Redesigning a nanobody against a Chitinophaga DUF2185 protein

The target is a DUF2185 domain-containing protein from Chitinophaga, or possibly one domain of it: MNKQFPDKLTTVVIVTKWVMHKYEPILYVFHHEEDGMWEFTGKTQGIEDEDYNIIGLGEAISLEPDLLDIADLPPGYRAIRRTARGPWQISRLPGEDMHQR

The starting binder is a nanobody: QVQLVESGGGLVQAGGSLRLSCAASGFTASVWRMEWYRQAPGKEREGVAMLRPFGHGTRYADSVKGRFTISRDNAKNTVYLQMNSLKPEDTAVYYCNVLALQLGGPSENYWGQGTQVTVSA

Folding the sequences together gives this model.
């Protein structure tokens, strides 16, 4: 059986415009410890502030069903993969990793 | 209705400290970026400090590095600017700015009314 997110499907999550509009698969998943926010981004680096958006978690799962593989990712952790359909590499989210994106 | 209310300004002697607050209310969207700007008489408005959430970084104007610290209290939905070692050239009206992410629409900027900081020699 697939894992399920503990969050409601109506919970808002942060994405980039390229993920939201289906131009990029989700490659980076962040589960922030500060407030439990989820952030999902693709291959684009150097994202400008205005290119971030919010959508519902249910919509994010519809865009990227592979998110269910890491639905149990704890707050303060990240999951990164090199390619769509590739394996997730899980690690802790030190604040310095955010600076290197 | 979205409102940003700055407070904490005032008159202080050089070398002193002030803490500015910007209380945000009426947001139904996610707050992404919080900034402080300032404008001295006869000068252009300039960015002073910027804070993104979740370790996406902070930034300070060179003229204030090491003296000013931006921070936020998510429980109070408030951003702060701690100003230490104040100089007369820090005299300005200080403005709060917030970039909010919105469901189904573009992000939007919101501005506060400003609070005066005056630093005497």
């Amino acid at each position: 059986m697939n894992k399920q997110f503990p969050d409601k499907l109506t919970t808002v999550v942060i994405v980039t415009k390229w993920v939201m509009h289906k131009y990029e698969p989700i490659l980076y998943v962040f589960h922030h410890e500060e407030d439990g926010m989820w952030e999902f981004t693709g291959k684009t680096q150097g994202i400008e502030d205005e290119d971030y958006n919010i959508i519902g978690l249910g919509e994010a799962i519809s865009l990227e069903p592979d998110l269910l593989d890491i639905a149990d990712l704890p707050p303060g952790y990240r999951a990164i993969r090199r390619t769509a359909r590739g394996p997730w590499q899980i690690s802790r989210l030190p604040g310095e990793d955010m600076h290197q994106r | 209705q979205v409102q940003l209310v700055e407070s904490g300004g005032g008159l202080v002697q050089a070398g002193g400290s002030l803490r500015l607050s910007c209380a945000a209310s009426g947001f139904t969207a996610s707050v992404w970026r919080m900034e402080w700007y300032r404008q001295a008489p006869g000068k252009e408005r300039e960015g002073v400090a910027m804070l993104r959430p979740f370790g996406h970084g902070t930034r300070y104007a060179d003229s204030v590095k090491g003296r000013f610290t931006i921070s936020r209290d998510n429980a109070k939905n408030t951003v702060y600017l701690q100003m230490n070692s104040l100089k007369p050239e820090d005299t300005a009206v200080y403005y709060c700015n917030v970039l909010a992410l919105q469901l189904g629409g573009p992000s939007e900027n919101y501005w506060g009314q400003g609070t005066q900081v005056t630093v005497s020699a």

Residues are numbered sequentially along each chain, without an antibody numbering scheme. All structures and binding changes here come from computer prediction, not from the lab.

The site combines strands bearing target Ile14, His32, Met37, Tyr52 and Ile54 with acidic residues in a loop (Glu34, Asp35) and a helix (Asp49, Glu50). The binder's CDR1 sets Trp32 against target Ile14, Asp49 and Tyr52, while its Arg33 pairs with Asp49 and Glu50. CDR2 supplies Arg52 and Phe54, and CDR3 brings Leu99, Leu101 and Leu103.

The first variant, with R52N, F54L, Q102N and S107H, is predicted to lower affinity sharply. In the starting design, binder Arg52 forms a salt bridge with target Asp49, and Phe54 lies against target Ile14, His32, Met37 and the acidic loop. Removing that charge and ring could be costly, but the variant has no reliable docked structure to check.

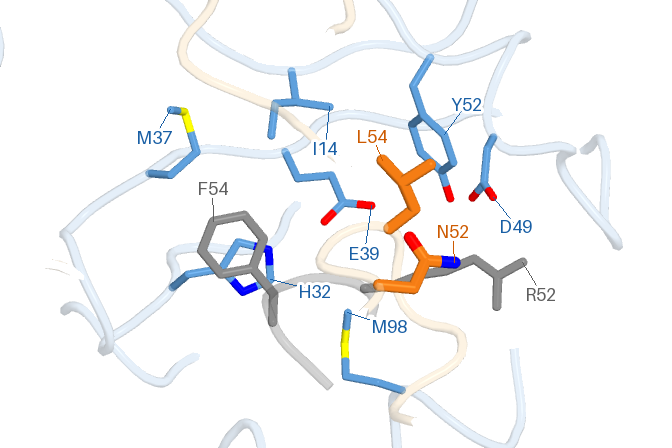
F54L and R52N near target Ile14, His32, Met37 and Asp49, with old side chains in gray, new ones in orange and target residues in blue. Throughout, dashed lines are the polar contacts of just the one model drawn; some don't hold up in repeat predictions, and the text doesn't count them.

L103P with S107G, both in CDR3, likely makes a looser binder than the starting design. Leu103 rests on target Ile54 and Ile55, whereas proline reaches only Ile54, and Gly107 gives up a faint contact with target Glu50. Reduced packing may explain the loss.

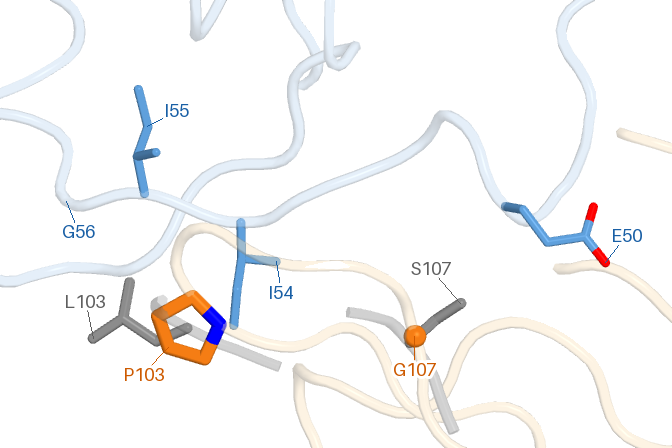
L103P and S107G near target Glu50, Ile54 and Ile55.

Against the target, the G55S and G105V variant performs far worse in the model. The original glycines, in CDR2 and CDR3, only graze the target, near His99 and Asn53 respectively. The variant cannot be placed with confidence, and such light contacts do not explain the drop.

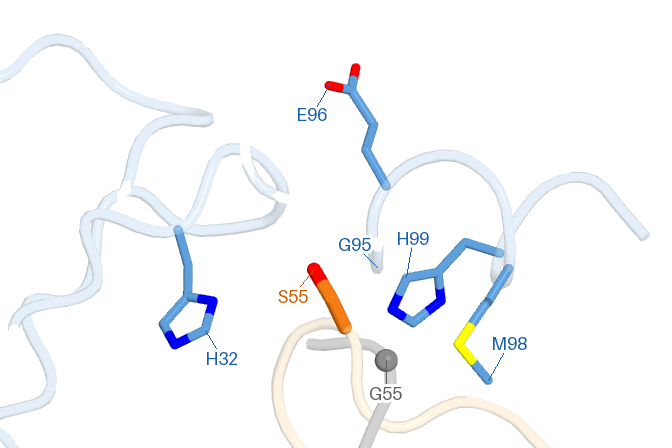
G55S near target Glu96, Met98 and His99.

The variant with P53R and L103I is predicted to enhance affinity. In CDR2, Pro53 has no lasting contact, but arginine forms salt bridges with target Glu34 and Asp35, a natural match for this acidic loop. Ile103 keeps target Ile54 and trades Ile55 for Val12. Binder Arg72 also pairs with Glu34, and Leu99 gains target Glu50. Both mutations carry forward.

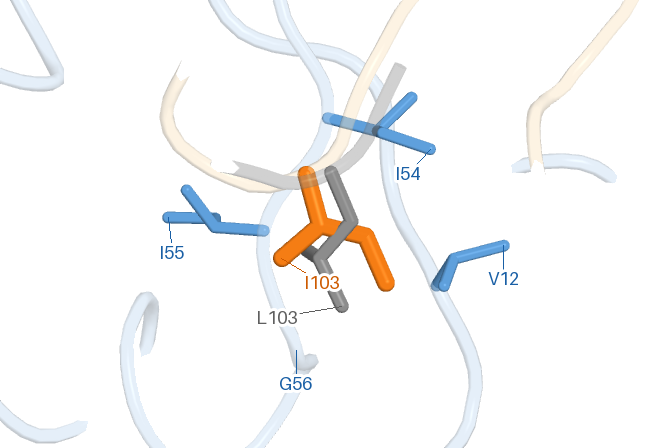
L103I near target Val12, Ile54 and Ile55.

Combining S30L, L99G, Q102L and G104K likely loosens binding relative to the best design so far. Leu30 in CDR1 adds packing on target Ile14 and Met37, and Lys104 pairs with target Glu59. However, Gly99 lacks the side chain that leaned on target Asp49 and Glu50, binder Arg33 loses Glu50, and Leu101 leaves target Ile14. These losses seem to outweigh the additions.

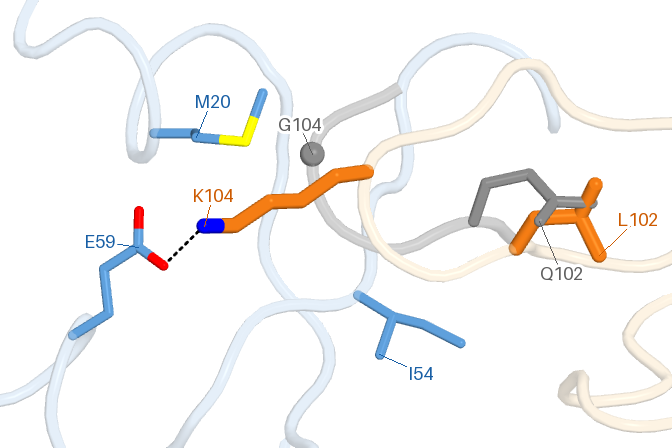
G104K and Q102L near target Met20, Ile54 and Glu59.

With S30D, F54H, G55R and P106Y, the modelled binder performs worse. Its pose shifts: Asp30 loses hydrophobic target Ile54, and His54 merely brushes Glu34 where phenylalanine packed broadly. Arg55 finds target Glu96, but binder Arg53 parts from the acidic loop and Arg33 from Glu50, which looks like a poor exchange.

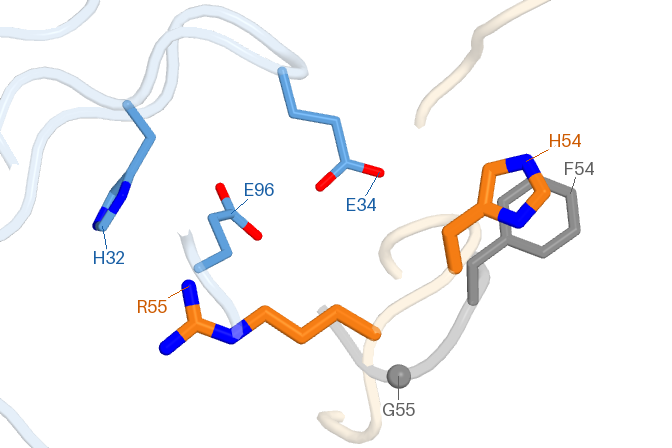
F54H and G55R near target His32, Glu34 and Glu96, with the earlier binder overlaid on the new pose.

R53K is predicted to lower affinity. Lysine keeps the salt bridge to target Asp35 but not to Glu34, and binder Phe54 loses its backbone hydrogen bond to Glu34. The charge is unchanged, so arginine's longer reach and broader hydrogen-bonding group probably matter.

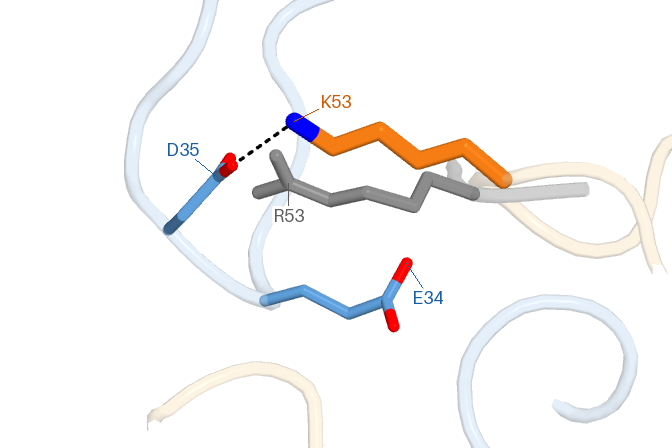
R53K beside target Glu34 and Asp35.

F54Q likely leaves binding neither tighter nor looser. Glutamine gives up the ring's broad packing and hydrogen-bonds to the backbone of target Glu34. Binder Arg53 releases Glu34 and settles onto target Ile14 and Met37, perhaps compensating for the missing ring. Phenylalanine stays.

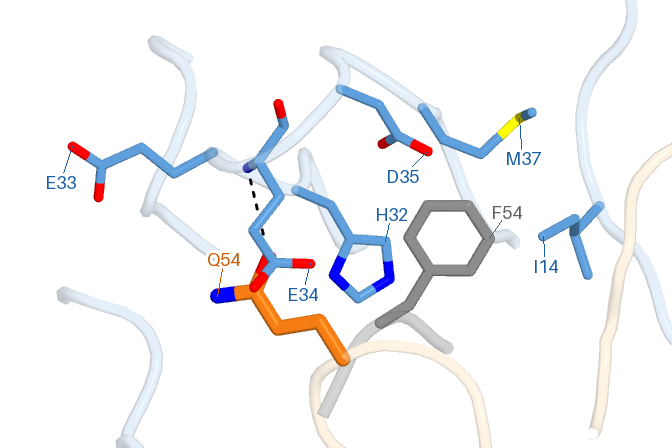
F54Q among target Ile14, His32, Glu34 and Met37.

The R53N and F54H variant is computed to perform worse than the best design so far. His54 keeps most of the ring's packing and hydrogen-bonds to target Asp35, but neutral Asn53 makes no lasting contact, and binder Arg33 loses Glu50. The missing salt bridges are a plausible cause.

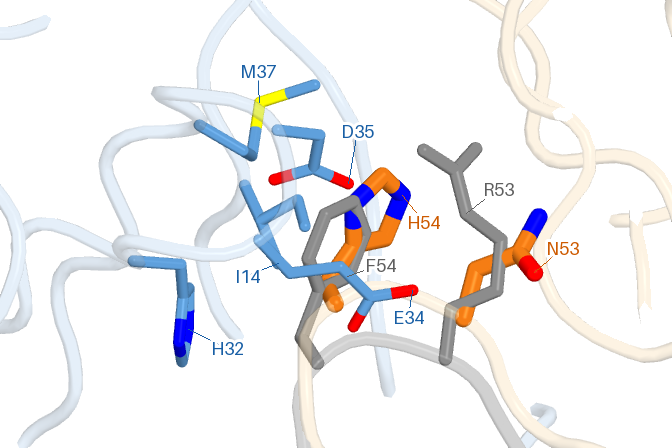
F54H and R53N near target His32, Glu34, Asp35 and Met37.

Together, S30V, F54Y, G105Q and S107P are predicted to enhance affinity. Tyr54 packs on target His32, Asp35 and Met37 and adds a hydrogen bond to Asp35. Pro107 rests on target Glu50 and Asn53, which serine hardly engaged. Val30 keeps target Ile54, and Gln105 keeps a backbone hydrogen bond to Asn53. Although binder Arg53 and Arg72 let go of Glu34, this becomes the best design so far.

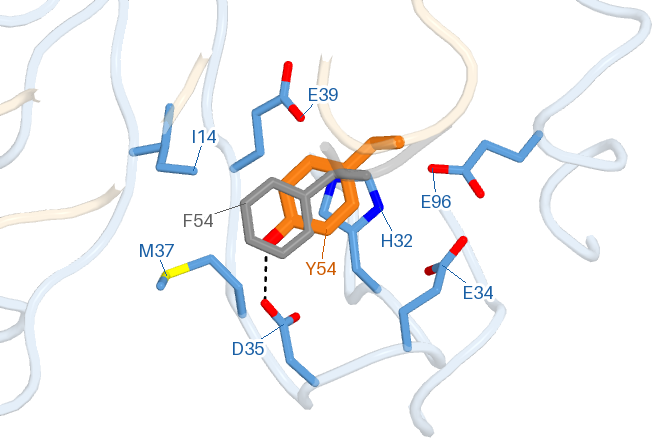
F54Y among target Ile14, His32, Asp35 and Met37.

The reversion Y54F likely makes a looser binder. Phenylalanine still packs on target His32, Asp35 and Met37 but cannot hydrogen-bond to Asp35, and binder Leu101 slips off target Ile14. Only a hydroxyl separates these designs, so it probably supplies part of the previous gain.

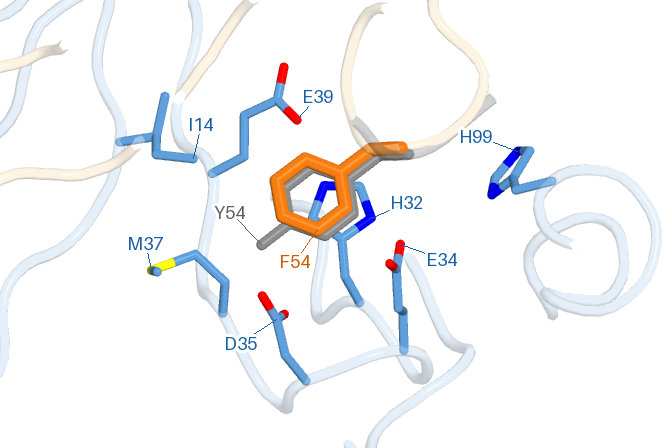
Y54F near target His32, Asp35, Met37 and His99.

Carrying R53N, Y54R, G55R and L101D, the next variant performs far worse in the model. No dependable complex emerges. The mutations remove the partners of target Asp35 and put an acid where leucine lay against target Ile14, Tyr52 and Ile54, any of which could hurt.

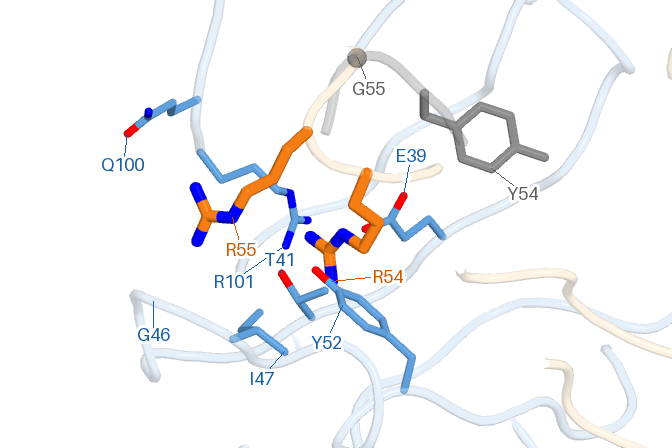
Y54R and G55R overlaid on the earlier pose, near target Glu39, Tyr52 and Arg101.

L101Y with P106S is predicted to preserve affinity. Tyr101 keeps target Tyr52, Asn53 and Ile54, exchanging Ile14 for a hydrogen bond to the backbone of Asp49. Ser106, like proline, only skims Asn53. The patch appears to accept an aromatic ring, but neither mutation is kept.

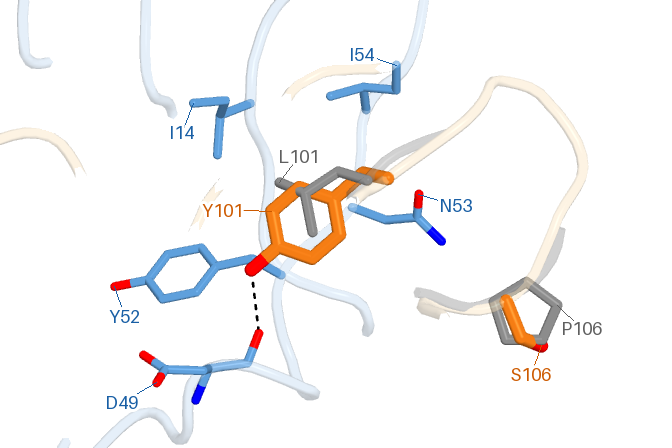
L101Y and P106S near target Ile14, Asp49, Tyr52 and Asn53.

G55D likely makes the binder neither tighter nor looser. Aspartate, like glycine, has only glancing contact near target Glu96. Glycine stays, though it is apparently not essential here.

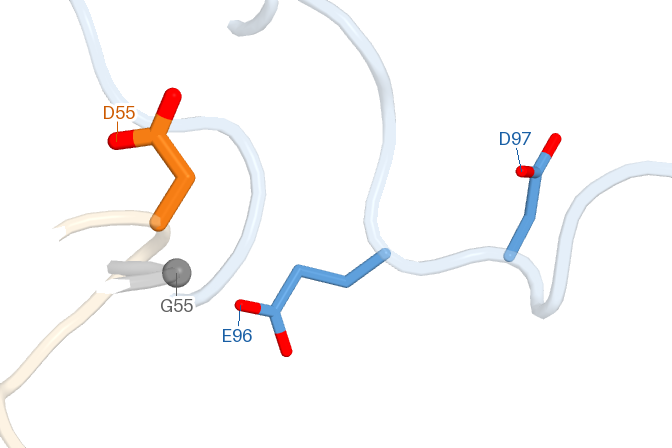
G55D beside target Glu96 and Asp97.

The A29F variant performs better in the model than the best design so far. Alanine at this CDR1 position has no lasting target contact, and phenylalanine only brushes target Ile54, too little to explain the gain. The mutation carries forward.

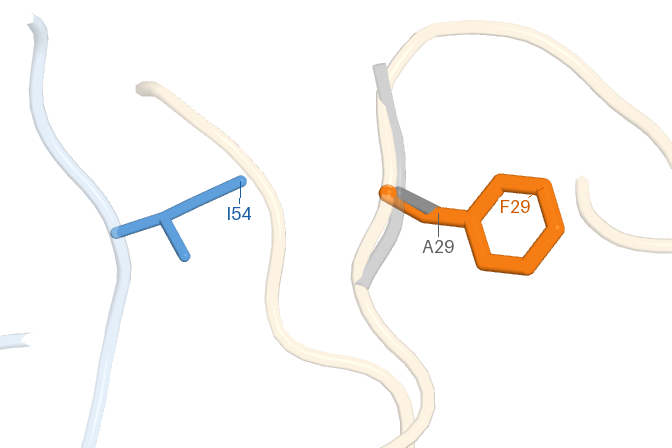
A29F beside target Ile54.

L101P is predicted to lower affinity sharply. Leucine spans target Ile14, Tyr52, Asn53 and Ile54, while proline holds only Ile54. Binder Phe29 moves onto target Val12 and Ile54 as Val30 loses its contact. Proline is probably too short to cover this surface, and it may also distort CDR3.

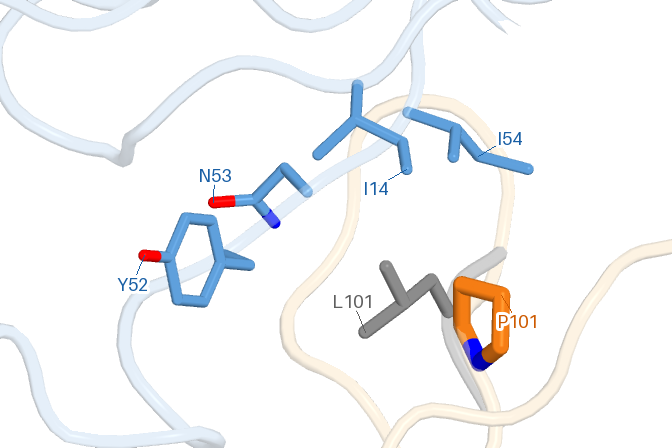
L101P near target Ile14, Tyr52, Asn53 and Ile54.

Y54Q with L99G likely makes a much looser binder. Gln54 trades tyrosine's packing and Asp35 hydrogen bond for bonds to the backbone of target Glu33 and Glu34. Gly99 again loses target Asp49 and Glu50, and binder Arg33 again loses Glu50. Glutamine matched phenylalanine earlier, which casts suspicion on L99G, though losing tyrosine may also contribute.

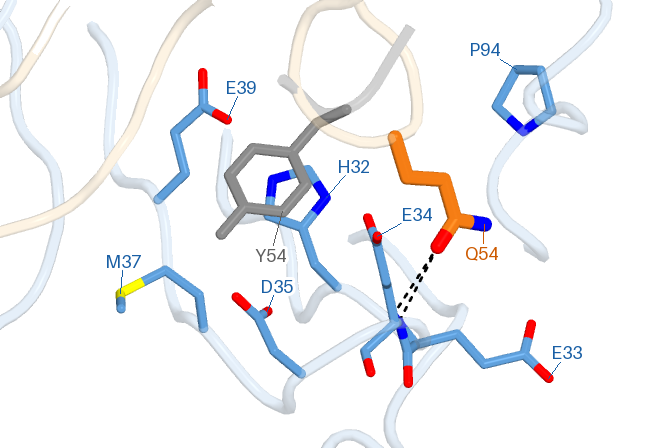
Y54Q near target Glu33, Glu34, Asp35 and Met37.

The I103L variant is computed to perform on par with the best design so far. Leucine keeps target Val12 and Ile54 and adds Ile55. Either side chain seems to suit this hydrophobic spot, which suggests that P53R drove the earlier joint gain. Isoleucine stays.

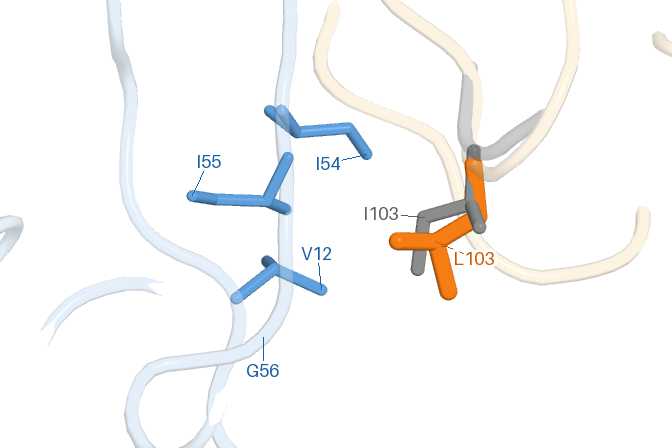
I103L near target Val12, Ile54 and Ile55.

The best design overall carries A29F, S30V, P53R, F54Y, L103I, G105Q and S107P. It has a confidently modelled interface and is predicted to bind far better than the starting nanobody: QVQLVESGGGLVQAGGSLRLSCAASGFTFVVWRMEWYRQAPGKEREGVAMLRRYGHGTRYADSVKGRFTISRDNAKNTVYLQMNSLKPEDTAVYYCNVLALQIGQPPENYWGQGTQVTVSA

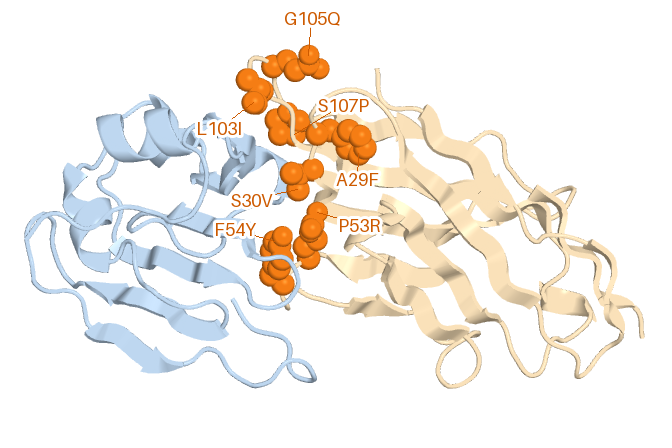
The final complex, with the target in pale blue, the binder in pale orange and the mutated side chains as orange spheres.

The predictions favor a binder that covers this target's hydrophobic strands and meets the nearby acids with arginines. Binder Arg33 and Arg52 engage the target's helix at Asp49 and Glu50, with Leu99 packed alongside. At the acidic loop, arginine is preferred at binder position 53 and tyrosine at 54, both reaching target Asp35. Trp32 and a large side chain at 101, leucine or tyrosine, cover the surface around target Tyr52, while isoleucine or leucine at 103 sits on Val12 and Ile54. Phe29 helps for unclear reasons, and Val30, Gln105 and Pro107 are supported only as part of a group.

The clearest things to avoid are proline at binder position 101, lysine at 53 and dropping the hydroxyl of Tyr54. Glycine at 99 and asparagine at 53 also look unfavorable, though each appears only alongside other mutations. Every variant that visibly breaks the salt bridge from binder Arg33 to target Glu50 is predicted to bind less well, even when it gains a new one elsewhere.